An arginine ringed by charged binder side chains was the most distinctive residue of this site on an XRE family transcriptional regulator from Hydrogenophaga. All structures and binding outcomes here were computed, and none was tested by experiment.

Target: MGSSRGNTFWVSASATPSADPFDLLVANIQALRAKGGWSTRALAQQAHVSRSSVVDLEAGHAKLSLRIVDKLARALDVKTGSLLGKRPLARDEADGLIEEVLAQNLIAARKRLMLTQDALSQQSGVSRALIADIERQARNPSLQTLAKLAASLELSLEALLSK

Starting binder: SLEELRREYRDFVRSLEHLEAARAALARAGGAERRAARQEVSFHREDADFVGDDLYHLIEFIREQQQ

Predicted structure:
């Protein structure tokens, strides 16, 4: 009763069911690229990612790693986490390494909910080994993995990836 | 960049190490632990495929730079 998984109630009652963070990511990248006058090839070159990665992303077909998203955010000069929100924010000198931001947020949110790594693993479906690696800043996780963790931690994907 | 390639390769190797560990755990699992062990294998197999694709795309970018 009170133990229904948060994803059931939380997801259906989300305050703004406006957009999937993956849809926001694609739209934000497209808009920022167009605003800067960049072709998909120019963006790929600037971000140090393959051209096919950008093409697949904009077609909605990509499985994206955090590292790819971070490279694109850096190339577009925006905060990485803000690409998963409604309004991309300009990058500044205080922005840290995304791996460190993620690790700190994951640890803090897990402890706020009084969850061990094992408990978070069971709730999210993400392997405990991968959770441990992320907290040690030793892995490049997929956005899908991060979305599962964020949902279990009652965070948006943007919040999980933002200072 | 050679540093990026080394990092992606390291991530791939680590994903394979996790998959091997999960497979070993499944081989030892019985009763109540078997479903969880099978889920771990499935997770790490998909993760290794994902990291392998990511490494492939980095190599593709490097090849594009050499043209």
């Amino acid at each position: 009763m009170g133990s229904s998984r948060g994803n059931t109630f939380w997801v259906s009652a989300s305050a703004t069911p406006s957009a999937d963070p993956f849809d926001l990511l694609v739209a934000n990248i497209q808009a920022l690229r167009a605003k800067g006058g960049w072709s998909t090839r120019a963006l790929a070159q600037q971000a140090h990612v393959s051209r096919s990665s950008v093409v697949d992303l904009e077609a909605g077909h990509a499985k994206l790693s955090l590292r790819i998203v971070d490279k694109l955010a850096r190339a577009l000069d925006v905060k990485t986490g803000s690409l998963l929100g409604k309004r991309p924010l300009a990058r500044d000198e205080a922005d840290g390494l995304i791996e460190e931001v993620l690790a700190q947020n994951l640890i803090a949110a897990r402890k706020r909910l009084m969850l061990t790594q094992d408990a978070l693993s069971q709730q999210s479906g993400v392997s405990r080994a991968l959770i441990a690696d992320i907290e040690r800043q030793a892995r490049n996780p997929s956005l899908q993995t991060l979305a599962k963790l964020a949902a279990s931690l009652e965070l948006s994907l943007e919040a999980l990836l933002s200072k | 960049s050679l540093e990026e390639l080394r990092r992606e390769y390291r991530d791939f190797v680590r994903s394979l190490e996790h998959l091997e560990a999960a497979r070993a755990a499944l081989a030892r699992a019985g009763g109540a632990e078997r479903r969880a062990a099978r889920q771990e294998v499935s997770f790490h197999r998909e993760d290794a495929d994902f990291v392998g694709d990511d490494l492939y795309h980095l190599i593709e970018f490097i090849r594009e730079q050499q043209q």

That arginine, target R67, faced the binder's first helix, while the second helix ran from the target's S127 loop past K63 to the H48–S50 loop. Each design edited the baseline, the best binder so far.

## Design 1: R14H and F43P

R14H and F43P likely made the binder looser than the baseline. On the first helix, R14 had formed a salt bridge with target D133; on the second, F43 had packed against target V126, S127 and L130. No reliable pose emerged. Proline may have disrupted the helix, though either edit could have been responsible.

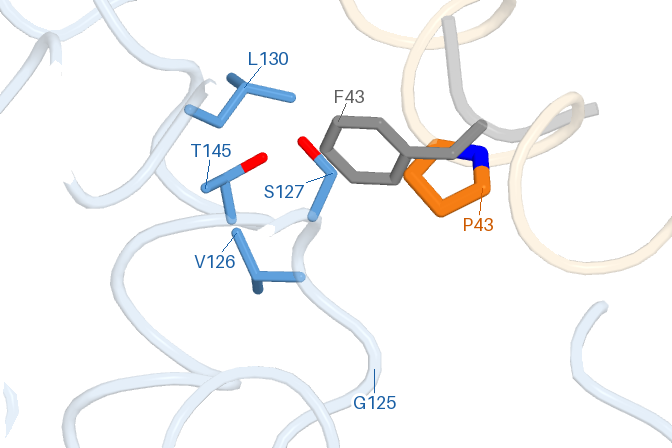
F43P is shown with the old side chain in gray, the new in orange, and target residues including V126, S127 and L130 in blue. Here and below, any dashes link polar atoms that lie close in one sampled model; only those that persist from model to model count as bonds in the text.

## Design 2: R7W and D47W

Predicted affinity after R7W and D47W fell sharply. Binder R7 had sat unfavorably near target R67, but D47 had paired with target R139. The complex could not be modelled confidently, so any relief of repulsion was perhaps outweighed by the lost salt bridge or the added bulk.

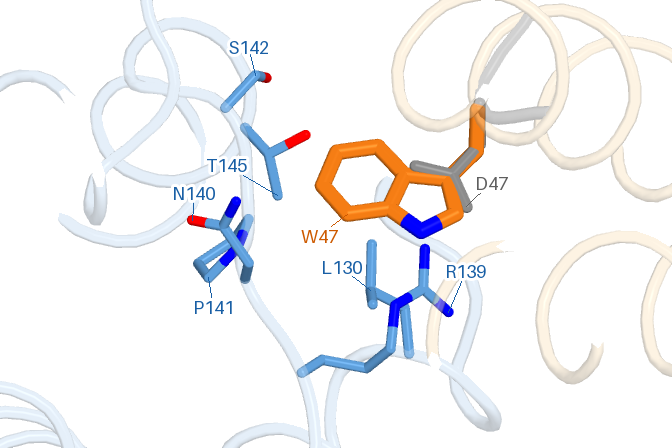
D47W is overlaid on the earlier pose, near target L130, R139 and N140.

## Design 3: V51W and H57Q

With V51W and H57Q in place, the target was predicted to be engaged far worse. Binder V51 had only grazed target R139, and H57 the target's S50, S52 and S53. Such light contacts did not explain the loss of a dependable pose, although tryptophan may have been too large.

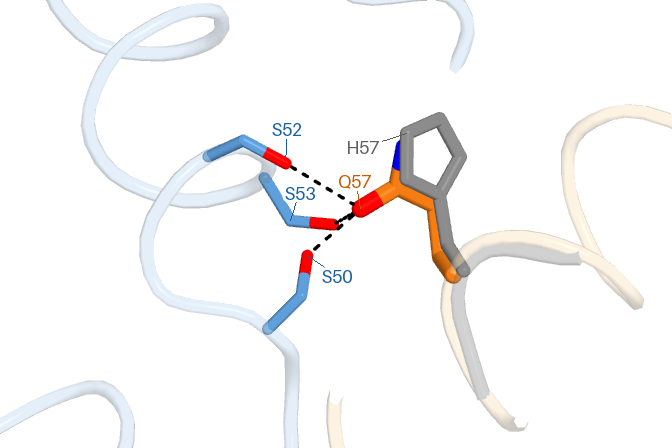
H57Q is shown beside target S50, S52 and S53.

## Design 4: F50W and E60S

F50W and E60S likely loosened binding. Binder F50 had rested against target K63–S65, P141 and S142, while E60 had hydrogen-bonded to target S52. A larger ring might have crowded those loops, and serine might have fallen short, but the pose was too uncertain to tell.

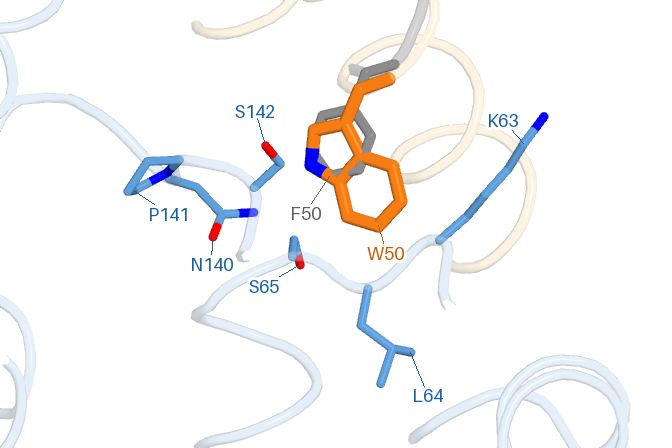
F50W is shown among target K63, S65, P141 and S142.

## Design 5: D11T and D53H

Computed affinity after D11T and D53H improved. Binder position 11 traded its salt bridge with target R67 for packing against target R139, and H53 packed on target K63, where aspartate had made no lasting contact. Binder E4 and D54 now paired with R67, and the repulsion from R7 disappeared. The gain may have come from this wider rearrangement, and both edits entered the baseline.

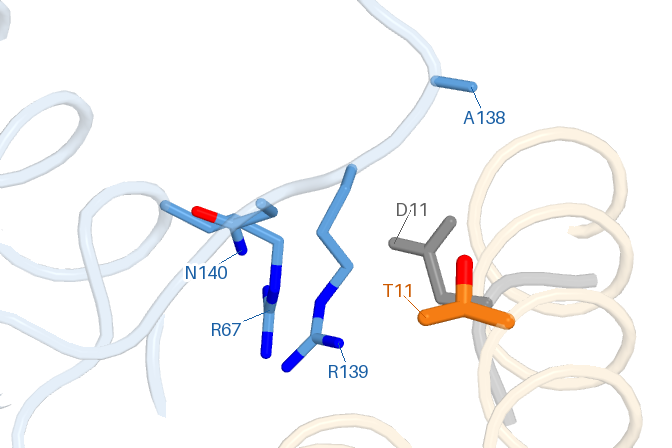
D11T is shown near target R67 and R139.

## Design 6: F43Y and H44N

With F43Y and H44N, modelled engagement was much poorer than the baseline's. Binder F43 and H44 had both leaned on target S127, the histidine also making a hydrogen bond. Adding a hydroxyl to one and shortening the other may have spoiled that fit; no trustworthy pose remained.

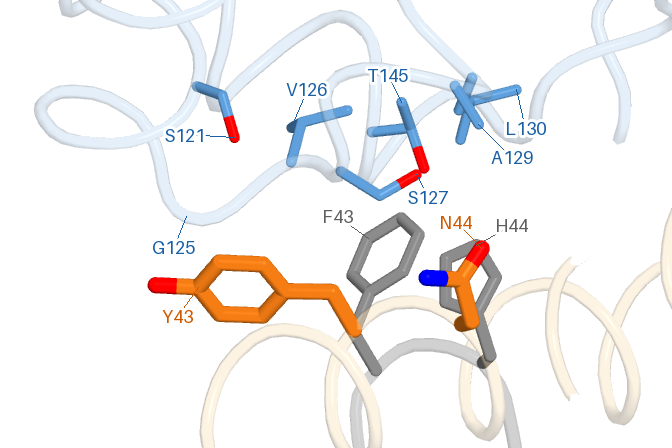
F43Y and H44N are shown near target V126, S127 and L130.

## Design 7: F43N and F50Y

F43N and F50Y likely made a far looser binder. Asparagine offered little nonpolar surface for target V126 and L130, and tyrosine lengthened the ring lying against target P141 and S142. Without a credible pose, neither explanation could be singled out.

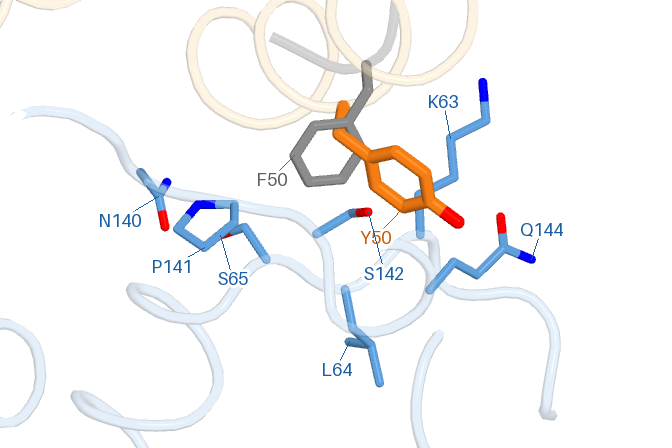
F50Y is shown among target L64, S65, P141 and S142.

## Design 8: E40D and F50M

Expected affinity after E40D and F50M dropped steeply. Binder E40 had hydrogen-bonded to target S127, which the shorter aspartate might not have reached. Methionine replaced the ring packed against target L64, S65, P141 and S142. The placement of the binder was again unresolved.

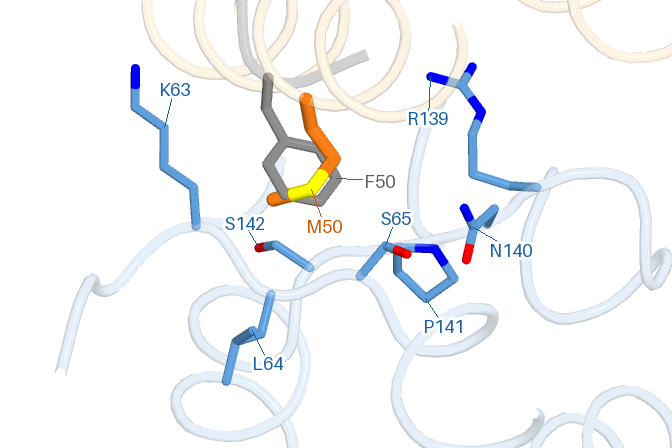
F50M is shown among target L64, S65, P141 and S142.

## Design 9: F43L and F61V

With F43L and F61V, the target was predicted to be held far less well. The binder lost its rings at opposite ends of the interface, by target V126 and by target H48–S50. The branched replacements stayed hydrophobic but perhaps fitted poorly, and no convincing pose was found.

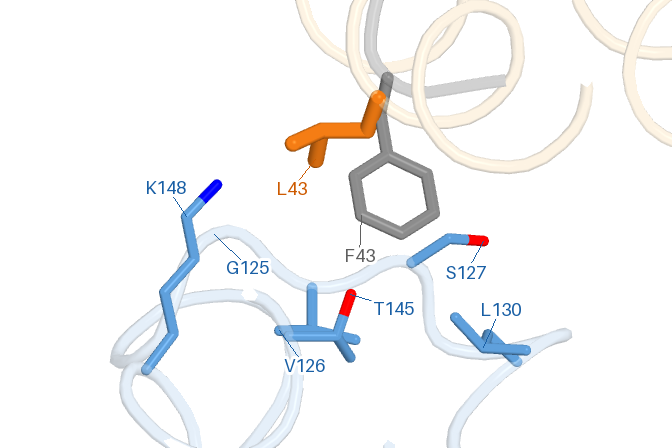
F43L is overlaid on the earlier pose, beside target V126, S127 and L130.

## Design 10: E8S and D54E

E8S and D54E likely left binding neither tighter nor looser. Binder E54 kept the hydrogen bond to target S65, packed against it and reached target N140. However, positions 8 and 54 both lost their salt bridges to target R67, and binder E60 and Q65 lost contacts too. Gains and losses apparently cancelled, and the baseline stayed.

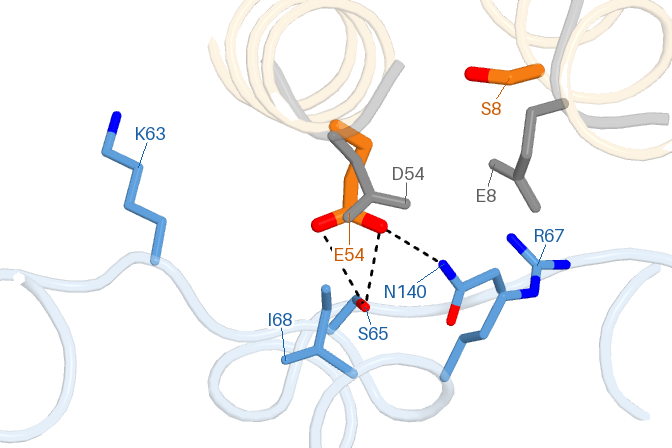
D54E and E8S are shown around target S65, R67 and N140.

## Design 11: E17R and D54E

Predicted affinity after E17R and D54E rose. Binder E54 again engaged target S65 and N140, this time keeping the salt bridge to target R67, although binder E4 lost its own. Glutamate's extra reach plausibly helped. Position 17 had no persistent target contact before or after, but an indirect effect remained possible. Both edits were carried forward.

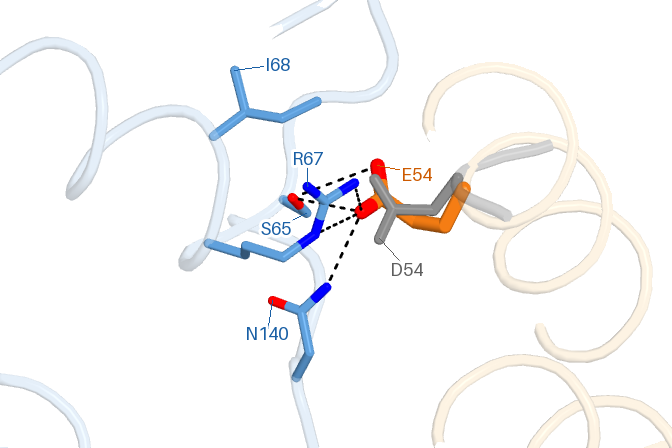
D54E is shown beside target S65, R67 and N140.

## Design 12: F43M and F50D

With F43M and F50D, modelled engagement was better than the baseline's. Binder M43 lay along target G125–S127. D50 replaced ring packing with a salt bridge to target K63 and hydrogen bonds to target S142 and T145, suggesting that this polar pocket suited a small acid. Binder E46 also paired with target K148, and E4 regained target R67. The two edits joined the baseline together.

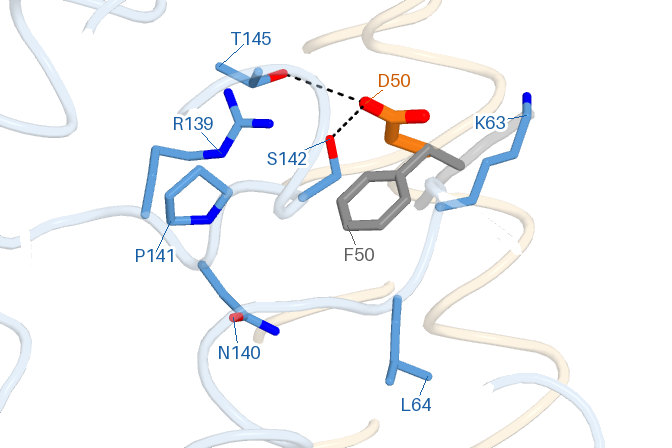
F50D is shown among target K63, S142 and T145.

## Design 13: D50A and E60N

D50A and E60N likely weakened binding greatly. Binder A50 merely brushed target S142, giving up the salt bridge and hydrogen bonds of aspartate. N60 gained a hydrogen bond to target S52, which apparently could not compensate.

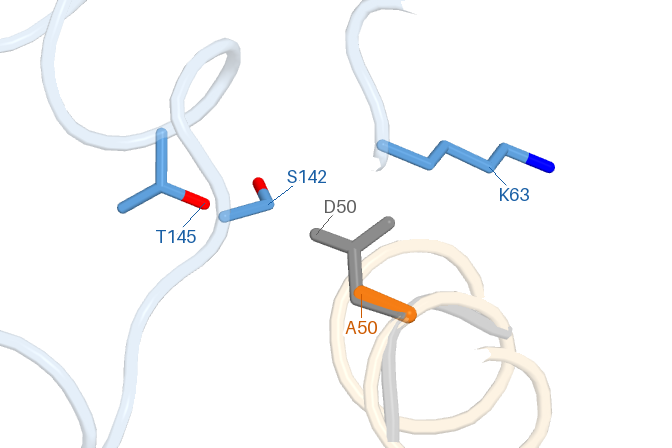
D50A is shown near target K63, S142 and T145.

## Design 14: H53R and F61M

Computed affinity after H53R and F61M was much reduced. Binder R53 still packed on target K63 but brought like charges together. M61 touched target H48–S50 as the ring had, while binder H57 lost its hold on target S52. Repulsion, poorer packing or both could have accounted for the decline.

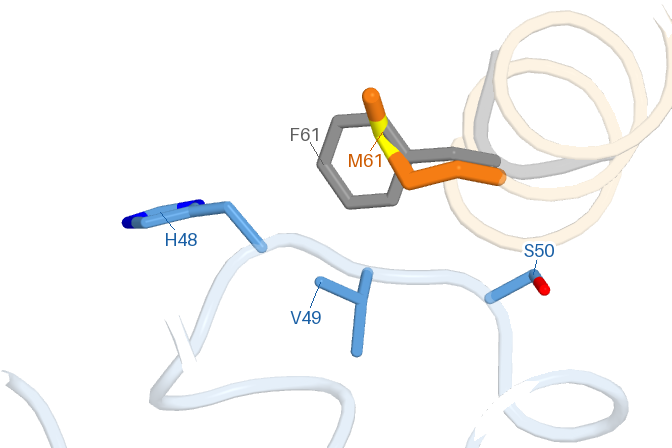
F61M is shown against target H48, V49 and S50.

## Design 15: D50N and H57V

With D50N and H57V, predicted engagement was far worse. Binder N50 hydrogen-bonded to target K63 and S142 but could form no salt bridge. In this baseline, H57 had hydrogen-bonded to target S52, S53 and D56 and packed on target I68; valine only skimmed S53 and I68. Both polar networks were depleted, so their costs could not be separated.

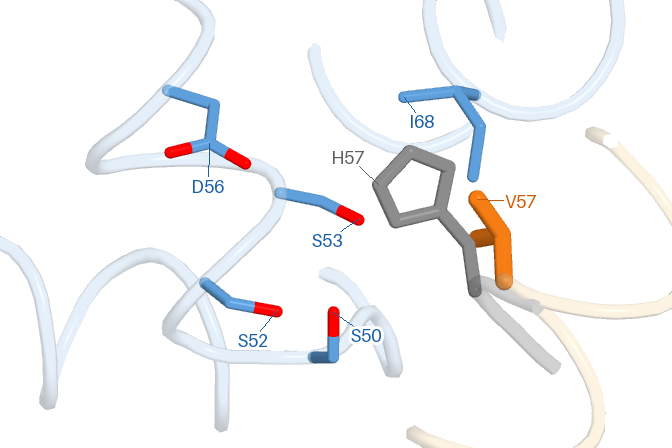
H57V is shown near target S52, S53, D56 and I68.

## Design 16: E4D and F61Y

E4D and F61Y likely left binding about as tight as before. The shorter binder D4 lost the salt bridges to target R67 and K71. Y61 preserved the ring packing and added a hydrogen bond to target H48, while binder R14 paired with target D133 but approached target R139. These changes may have balanced, and neither edit was kept.

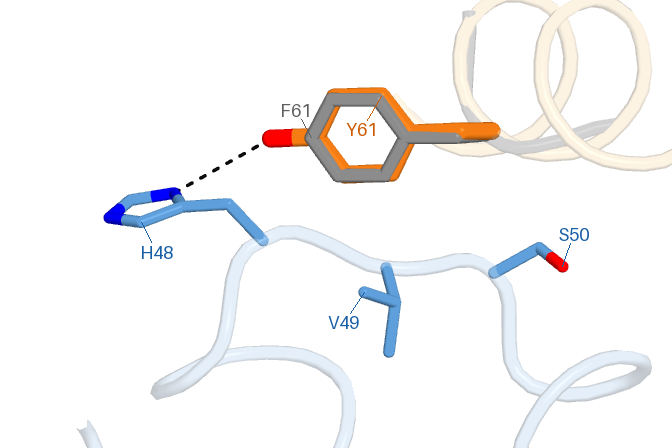
F61Y is shown against target H48, V49 and S50.

## Design 17: D49N and F61L

Expected affinity after D49N and F61L fell markedly. Binder position 49 lost only a faint contact with target K63, along with its charge. L61 still packed on target H48–S50, but binder H57 slipped from target S52, as in the design containing M61. A ring at 61 may therefore have steadied this end of the helix.

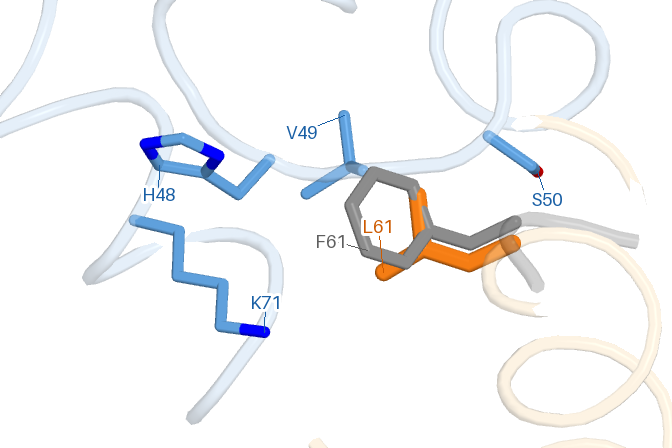
F61L is shown against target H48, V49 and S50.

## What the predictions favored

Design 12 was the best overall, with a confidently modelled interface and much better predicted binding than the start. It carried D11T, E17R, F43M, F50D, D53H and D54E.

Final binder: SLEELRREYRTFVRSLRHLEAARAALARAGGAERRAARQEVSMHREDADDVGHELYHLIEFIREQQQ

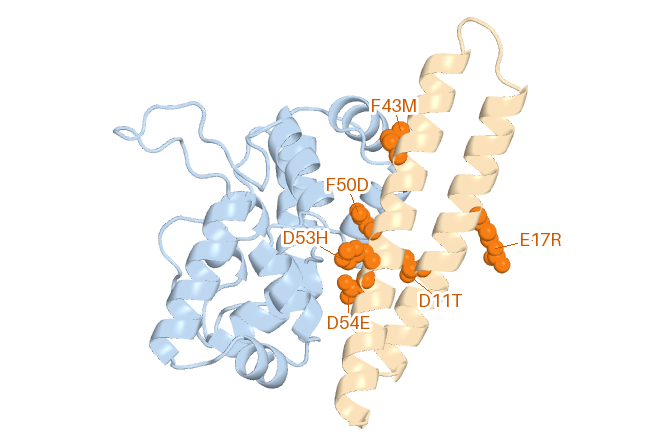
The final complex is shown with the target in pale blue, the binder in pale orange, and side chains changed from the start as orange spheres.

Because edits came in pairs, single-position preferences remained inferences. The predictions favored binder acids facing the target's basic residues: E4 at R67 and K71, E46 at K148, D47 at R139, D50 at K63, and E54 at R67 with reach to S65 and N140. They also favored binder H57 among target S52, S53 and D56, binder T11 against target R139, and binder H53 against target K63.

At the ends of the interface, they favored methionine or phenylalanine at binder position 43, along the target's S127 loop, and phenylalanine or tyrosine at 61, against target H48–S50. They disfavored designs that neutralized binder D50, put arginine beside target K63, replaced the ring at binder position 57 or 61 with a nonaromatic side chain, or introduced tryptophan or proline into the interface.